Designing an antibody Fv against ImmR

The target is the HTH-type transcriptional regulator ImmR from Pseudomonadota: MHSSSVEDQDRLRLAERLRDAREYVGLSQDEVAHALGVSRPAVTNIESGNRKVEATELSKLAKLYRKSMEYLMTGRDPAPSGPTQLAFLARAVNGLSQQDIDEVARFAEFLKHKGQ

The starting Fv, with heavy (HC) and light (LC) chains each numbered sequentially: VH: QVQLVQSGAEVKKPGSSVKVSCKASGYTFTDIVSSWVRQAPGQGLEYLGIIWFEIDTTNYNEKFKGRVTITADKSTSTAYMELSSLRSEDTAVYYCARRLLIPNKDGPIVDVWGQGTMVTVSS VL: DVVMTQSPLSLPVTLGQPASISCRSSQSLVDSDGYRSLYWFQQRPGQSPRRLIYEVSNRDSGVPDRFSGSGSGTDFTLKISRVEAEDVGVYYCMQHVILPGTFGQGTKLEIK

Backbone model:
């Protein structure tokens, strides 16, 4: 039974991008820990994929590292508005099955009505 | 180039407070952190504290906790350091230092220092 | 707090000769993934400090290649291969791997 789940791989990729982003902006793990109000081992565990990142934590890290949440989650920079954003969506759905494309479309409709 | 310009020299009485400003200007950059460091006459460098610009979180050297407050105004790229309950031992040059990104694929974080602000505490 | 200890504290040097400044930390300056925030600063007489070396061994923009940094763990070195008159000043090592950031005592470099 091998279930190296998509969720595990996504967490490892997120962890790697978080570490790279931290090093790029020149912050130590302890500096990040203080900025988030967590322990230094918590930052280490996030960056190794051994700890889930809470949504509020990810939002702070994105601001701190000057990265978009989309980049941290997916590895792709978000488009600014307009044609570049459409190109991103086209790439994101490219290679998906029709069933998966339909699910993306349904999720997009959900988001359009969220909070309105 | 990015330059940090600090507010002018101040003469203060013991027990009062001082607030030093540090404004960054120049071509496009992104502030990551601002640190404050002081140097008493003839002495070495002493760290006061740091602020992370985007989230307004601070960390202070324990020696100064309770007397130092560091703030930032992101819209003007200006950091402030306020030191209260001044004593003669607080006479020093106060420096701001910034760690910031300039749009450059080859460059890591840049470290820039202000010109310093002399604060003299005397009766 | 991490204590940074420099030696020597005073360094008279003949023009054109090499100089070496040692910095030792009370704790290892390596994050779990090998990241190191050990810096060297120069303060010329009457001027603000400026960063010379970042992350142990990387020269900042505009710093002459006669300056080099090295070290690991707790022991770090700044070297000047051939001292010039403009190198007079005080040199500080500094770390910000573990808050609060801390400086060495400084090494005053003078021309004999």
């Amino acid at each position: 039974m091998h279930s190296s789940s998509v969720e595990d791989q996504d967490r490892l990729r997120l962890a790697e991008r978080l570490r790279d982003a931290r090093e790029y902006v020149g912050l130590s793990q302890d500096e990040v820990a203080h900025a988030l109000g967590v322990s230094r081992p918590a930052v280490t565990n996030i960056e190794s994929g051994n700890r889930k990142v809470e949504a509020t934590e990810l939002s702070k890290l994105a601001k701190l590292y000057r990265k978009s949440m989309e980049y941290l989650m997916t590895g792709r920079d978000p488009a600014p508005s307009g044609p570049t954003q459409l190109a991103f969506l086209a790439r994101a759905v490219n290679g998906l099955s029709q069933q998966d494309i339909d699910e993306v479309a349904r999720f997009a409709e959900f988001l359009k009505h969220k909070g309105q | 180039q990015v330059q940090l310009v600090q507010s002018g020299a101040e003469v203060k009485k013991p027990g009062s407070s001082v607030k030093v400003s540090c404004k960054a200007s120049g071509y496009t950059f992104t502030d990551i952190v601002s640190s404050w460091v002081r140097q008493a006459p003839g002495q070495g460098l002493e760290y006061l504290g740091i602020i992370w610009f985007e989230i307004d979180t601070t960390n202070y050297n324990e020696k100064f906790k309770g007397r130092v407050t560091i703030t930032a105004d992101k819209s003007t790229s200006t950091a402030y350091m306020e030191l209260s309950s001044l004593r003669s031992e607080d006479t020093a040059v106060y420096y701001c230092a910034r760690r910031l990104l300039i749009p450059n694929k080859d460059g890591p974080i840049v470290d820039v220092w202000g010109q310093g602000t002399m604060v003299t505490v005397s009766s | 707090d991490v204590v940074m200890t420099q030696s020597p504290l005073s360094l008279p040097v003949t023009l054109g000769q090499p100089a070496s400044i040692s910095c030792r930390s009370s704790q290892s300056l390596v994050d779990s993934d090998g990241y190191r925030s050990l810096y060297w600063f120069q303060q010329r007489p009457g001027q603000s400090p400026r960063r010379l070396i970042y992350e142990v061994s990387n020269r900042d923009s505009g710093v002459p290649d006669r300056f080099s940094g090295s070290g690991s763990g707790t022991d770090f070195t700044l070297k000047i291969s051939r001292v010039e008159a403009e190198d007079v000043g005080v040199y500080y090592c500094m770390q910000h791997v573990i808050l609060p950031g801390t400086f060495g005592q400084g090494t005053k470099l003078e021309i004999k």

Every structure and binding outcome here is a prediction, and nothing has been measured.

1. How does HC T57D alter the way the binder recognises the target? Predicted recognition worsens sharply. HC Thr57 rests against target Ala35, and with aspartate there the complex can no longer be modelled reliably. A charge is probably hard to accommodate beside that small nonpolar side chain. The starting design remains the running best.

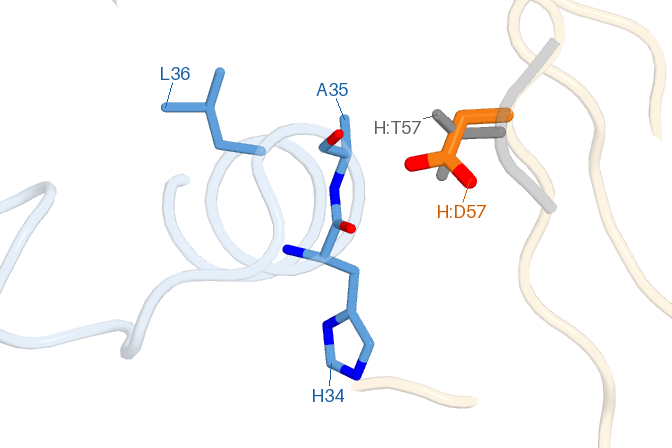
HC T57D laid onto the earlier pose, with the old side chain gray, the new one orange, and target His34, Ala35 and Leu36 blue. Here and below, any dashes link polar atoms that lie close in one sampled model; the text goes by what most predictions agree on, which may be fewer bonds.

2. Would LC Y35R hurt how this binder sticks to the target? No, it is predicted to help. LC Tyr35 lies against target Glu23, whereas the arginine makes a backbone hydrogen bond to target Arg40. A positive charge may suit the neighbourhood of acidic target Glu23, though the new contact doesn't establish that. The swap is kept.

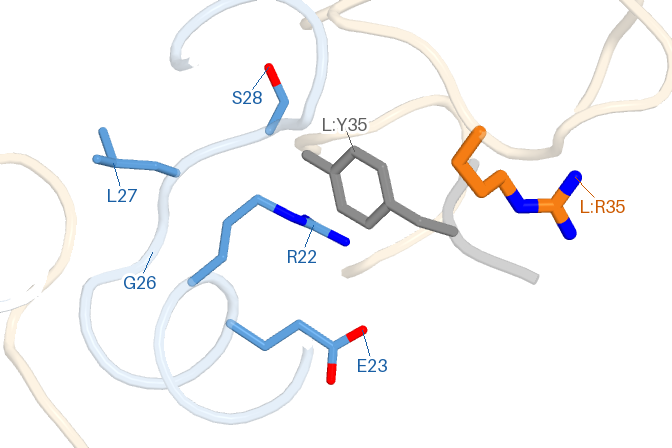
LC Y35R with target Arg22, Glu23, Gly26, Leu27 and Ser28.

3. Will HC I109V + LC D31E let the binder engage the target more strongly? Yes, predicted binding strengthens. HC Val109 touches target Val25, where the running best's isoleucine has no stable contact. LC Glu31 trades the aspartate's salt bridge to target Arg40 for one to Arg22, meets target Ser28 and hydrogen-bonds to the Gln29 backbone. Its longer reach may help, but either swap could be responsible. Both carry forward.

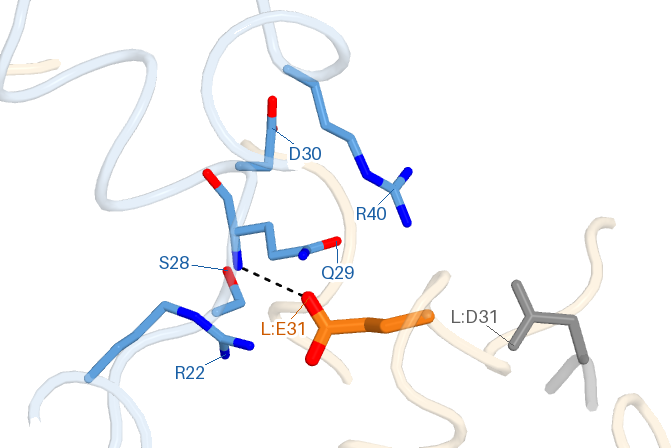
LC D31E, with the old binder laid onto the new pose, near target Arg22, Ser28, Gln29 and Arg40.

4. What does LC V97F do to recognition? In the prediction, it is essentially unchanged. LC Val97 only grazes target Ser28, Asp30 and Arg40, while phenylalanine settles against Arg40. Salt bridges also appear from LC Glu31 to target Arg40 and from LC Arg35 to target Glu23. The added contacts bring no clear benefit, so valine stays.

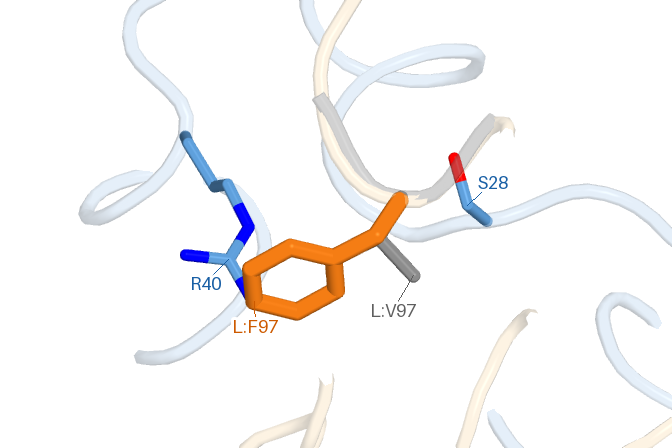
LC V97F with target Ser28 and Arg40.

5. Would LC D33N weaken the binder's hold? No, it is predicted to have no real effect. LC Asp33 forms a salt bridge with target Arg22 but sits near the target's acidic Glu23 and Glu47. Asparagine instead touches target Arg19 and hydrogen-bonds to Glu23. Lost attraction and relieved repulsion may cancel, and the running best stands.

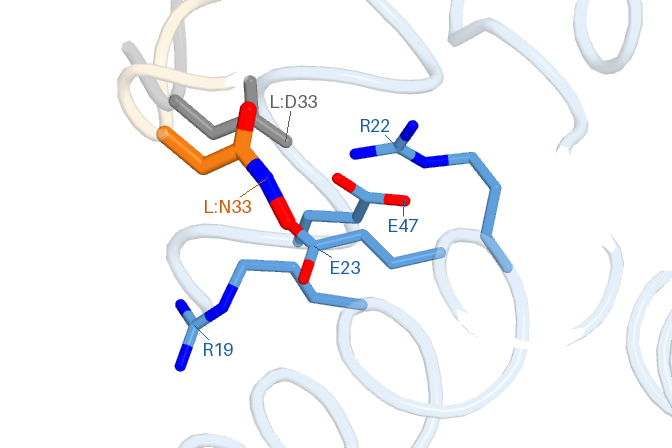
LC D33N with target Arg19, Arg22, Glu23 and Glu47.

6. Will HC W52R make the binder engage more strongly? No, far less strongly, by prediction. HC Trp52 covers target Leu27, Glu31, Ala35 and Leu64, and the arginine design finds no dependable placement. Although arginine could in principle pair with target Glu31, this largely nonpolar patch seems to prefer a hydrophobic ring. The swap is dropped.

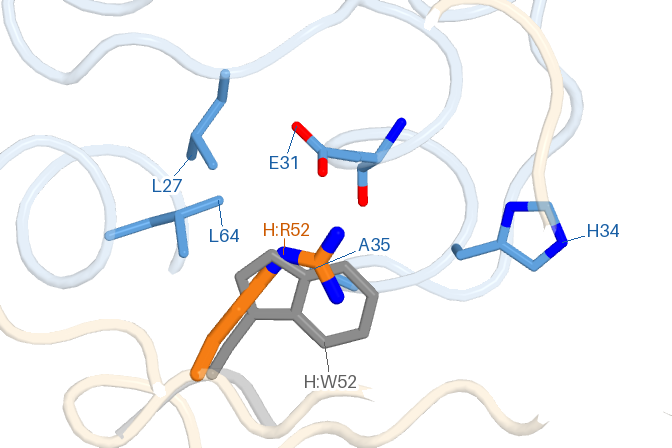
HC W52R laid onto the earlier pose, with target Leu27, Glu31, Ala35 and Leu64.

7. How does HC I32D change recognition of the target? Modelled recognition becomes much worse. HC Ile32 nestles against target Val25, Leu27 and Arg66, and with aspartate the binding arrangement becomes uncertain. Burying a carboxylate against hydrophobic side chains likely costs more than the nearby target arginine could repay. Isoleucine stays.

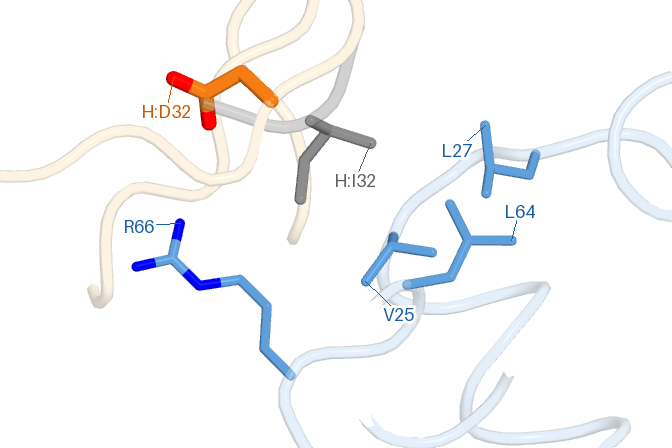
HC I32D with target Val25, Leu27, Leu64 and Arg66.

8. Would HC R99K hurt how the binder sticks? Yes, it is predicted to hurt badly. HC Arg99 hydrogen-bonds to the backbone of target Gly26 and forms a salt bridge with target Glu31. Lysine keeps only the hydrogen bond. HC Ile32 also loses target Leu27, although HC Leu101 gains target Arg66. Arginine's longer, forked side chain probably serves both partners as lysine cannot, and it is retained.

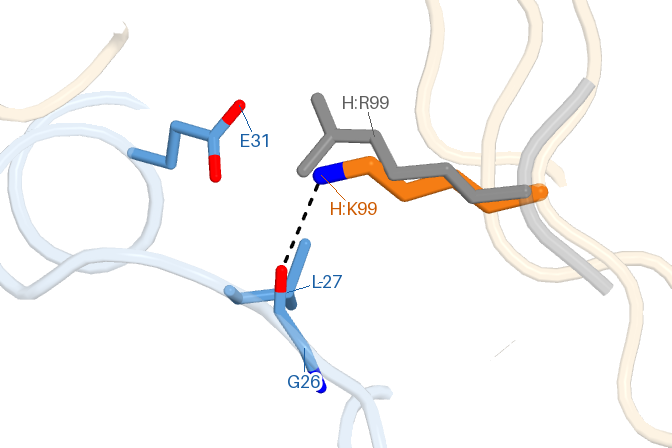
HC R99K with target Gly26, Leu27 and Glu31.

9. Will HC W52F give the binder a stronger grip? Yes, the predicted grip is stronger. Phenylalanine meets the same target residues as tryptophan: Leu27, Glu31, Ala35 and Leu64. The contacts therefore don't explain the gain, though the smaller ring may fit more comfortably. This design becomes the running best.

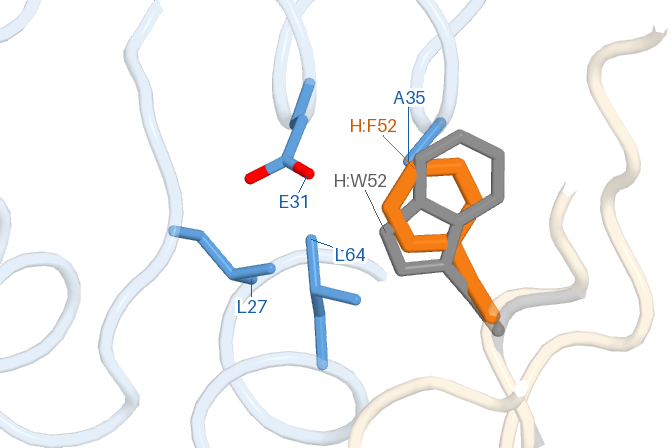
HC W52F, with the old binder laid onto the new pose, beside target Leu27, Glu31, Ala35 and Leu64.

10. How does HC T28G + LC S37Q affect recognition? It is predicted to improve. Neither threonine nor glycine at HC position 28 has a lasting contact with the target. LC Gln37 reaches target Ser28, which the shorter serine does not. That is a plausible source of the gain, but glycine could also alter its loop's shape. Both swaps are kept.

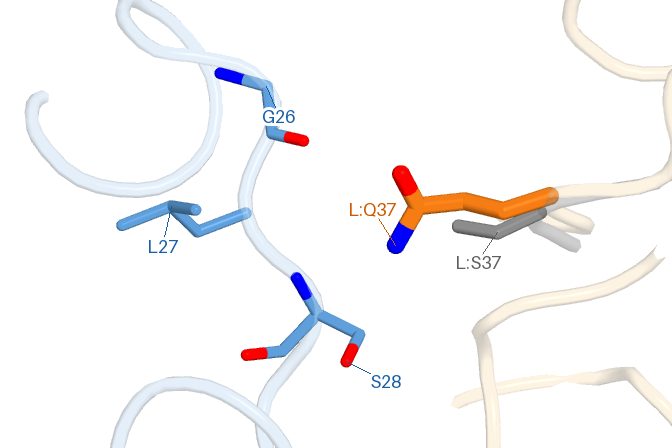
LC S37Q with target Gly26, Leu27 and Ser28.

11. Would HC N104D loosen the binder's hold? No, the computed hold is about the same. Neither HC Asn104 nor the aspartate touches the target consistently, so the new charge presumably has little to act on. The running best keeps asparagine.

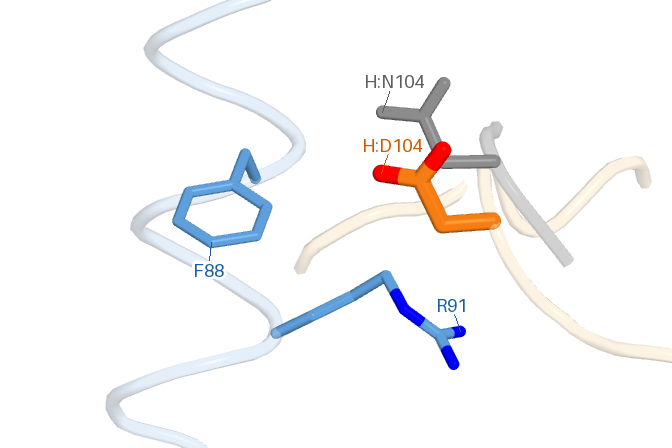
HC N104D, with the old binder laid onto the new pose, and target Phe88 and Arg91.

12. Will HC D31N + HC N59L + HC R99H + LC D33E strengthen engagement? No, predicted engagement is far weaker. In the running best, HC Asp31 makes a backbone hydrogen bond to target Arg66, HC Asn59 hydrogen-bonds to target His34, HC Arg99 holds target Gly26 and Glu31, and LC Asp33 pairs with target Arg22. The new design yields no trustworthy complex. Given design 8, losing HC Arg99 is a reasonable suspect, but the effects cannot be separated. All four swaps are dropped.

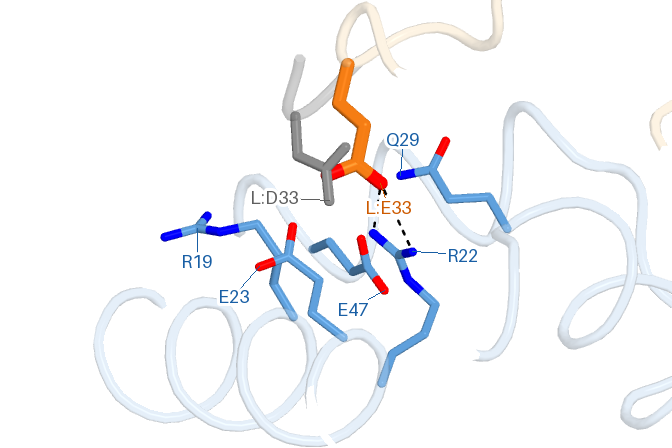
LC D33E with target Arg19, Arg22, Glu23, Gln29 and Glu47.

13. How does HC F52L + HC F53S + HC L101F + LC D33I alter recognition? It falls steeply in the prediction. HC Leu52 keeps target Leu64 but loses Glu31 and Ala35, and HC Ser53 gives up a glancing touch on target Arg66. HC Phe101 spreads from target Tyr24 to Val25 and Arg66. LC Ile33 lies against target Arg19, Glu47 and Ser48 without the salt bridge to Arg22. Losing that bridge or the HC Phe52 ring may matter, but no swap is isolated, and none is kept.

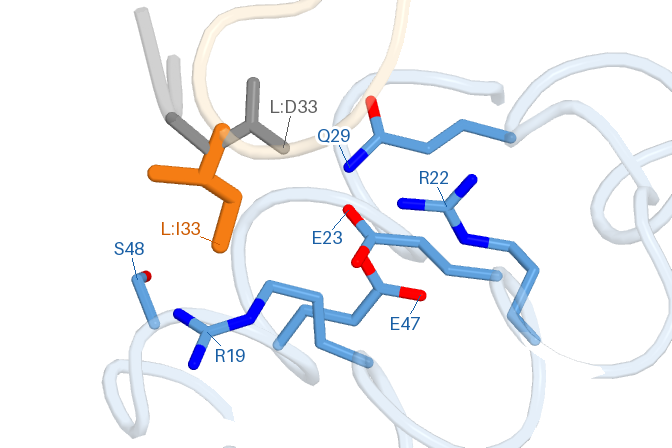
LC D33I with target Arg19, Arg22, Glu47 and Ser48.

14. Would LC Q37R + LC H96R harm binding? No, little change is expected. LC Arg37 still touches target Ser28 and adds a hydrogen bond to the target's Leu27 backbone, but brings its charge near target Arg22. LC Arg96 keeps a backbone hydrogen bond to target Ser28 while losing contact with target Glu31. The links from HC Asn59 to target His34 and from LC Glu31 to target Arg22 also vanish. Gains and losses may balance, and the running best stands.

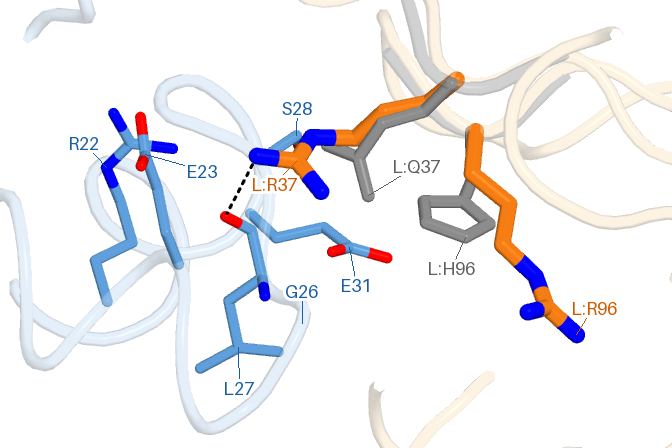
LC Q37R + LC H96R with target Arg22, Leu27, Ser28 and Glu31.

15. Will HC S34A + HC F53P + LC V97F + LC I98Q let the binder engage more strongly? Yes, modelled engagement is stronger. Neither new HC residue has a stable target contact, and LC Gln98, like the isoleucine, only brushes target Asp30 and Arg40. LC Phe97 leans on target Arg40 and makes a backbone hydrogen bond to it, while HC Leu101 gains target Arg66. Since LC V97F alone makes little difference in design 4, the gain may depend on the other swaps or the changed background. All four are kept.

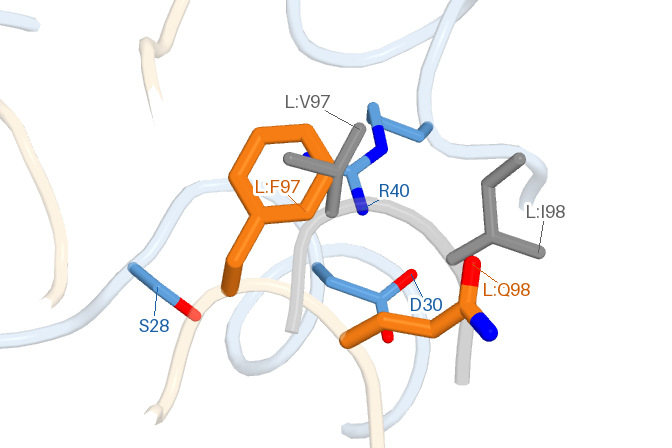
LC V97F + LC I98Q with target Ser28, Asp30 and Arg40.

Design 15 is the best overall, with a confidently modelled interface and far better predicted binding than the start: VH: QVQLVQSGAEVKKPGSSVKVSCKASGYGFTDIVASWVRQAPGQGLEYLGIIFPEIDTTNYNEKFKGRVTITADKSTSTAYMELSSLRSEDTAVYYCARRLLIPNKDGPVVDVWGQGTMVTVSS VL: DVVMTQSPLSLPVTLGQPASISCRSSQSLVESDGRRQLYWFQQRPGQSPRRLIYEVSNRDSGVPDRFSGSGSGTDFTLKISRVEAEDVGVYYCMQHFQLPGTFGQGTKLEIK

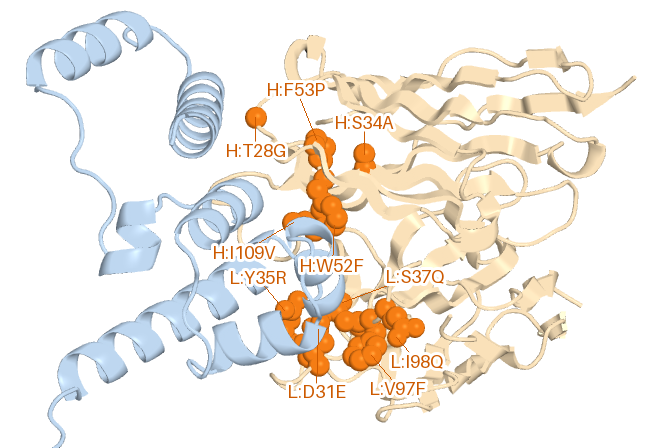
The whole final complex, with the target pale blue, the binder pale orange, and side chains that differ from the start as orange spheres.

What does ImmR want from a binder? The predictions favor hydrophobic cover over target Val25, Leu27, Ala35 and Leu64. HC Ile32 supplies an aliphatic side chain and HC position 52 an aromatic one, with phenylalanine preferred to tryptophan, while uncharged HC Thr57 sits on target Ala35. They also favor arginine at HC position 99, linking the target's Gly26 backbone and Glu31.

On the LC side, the favored designs are more polar. LC Glu31 and LC Asp33 pair with target Arg22, LC Arg35 lies against target Glu23, and LC Gln37 reaches target Ser28, with LC Phe97 on target Arg40. Of the LC swaps, only Y35R is shown to improve the prediction alone, and LC position 33 tolerates asparagine.

The predictions argue against aspartate at HC positions 32 and 57, arginine at HC position 52, and replacing HC Arg99, even with lysine. They favor keeping charge off the nonpolar patch and preserving the salt bridge beside it.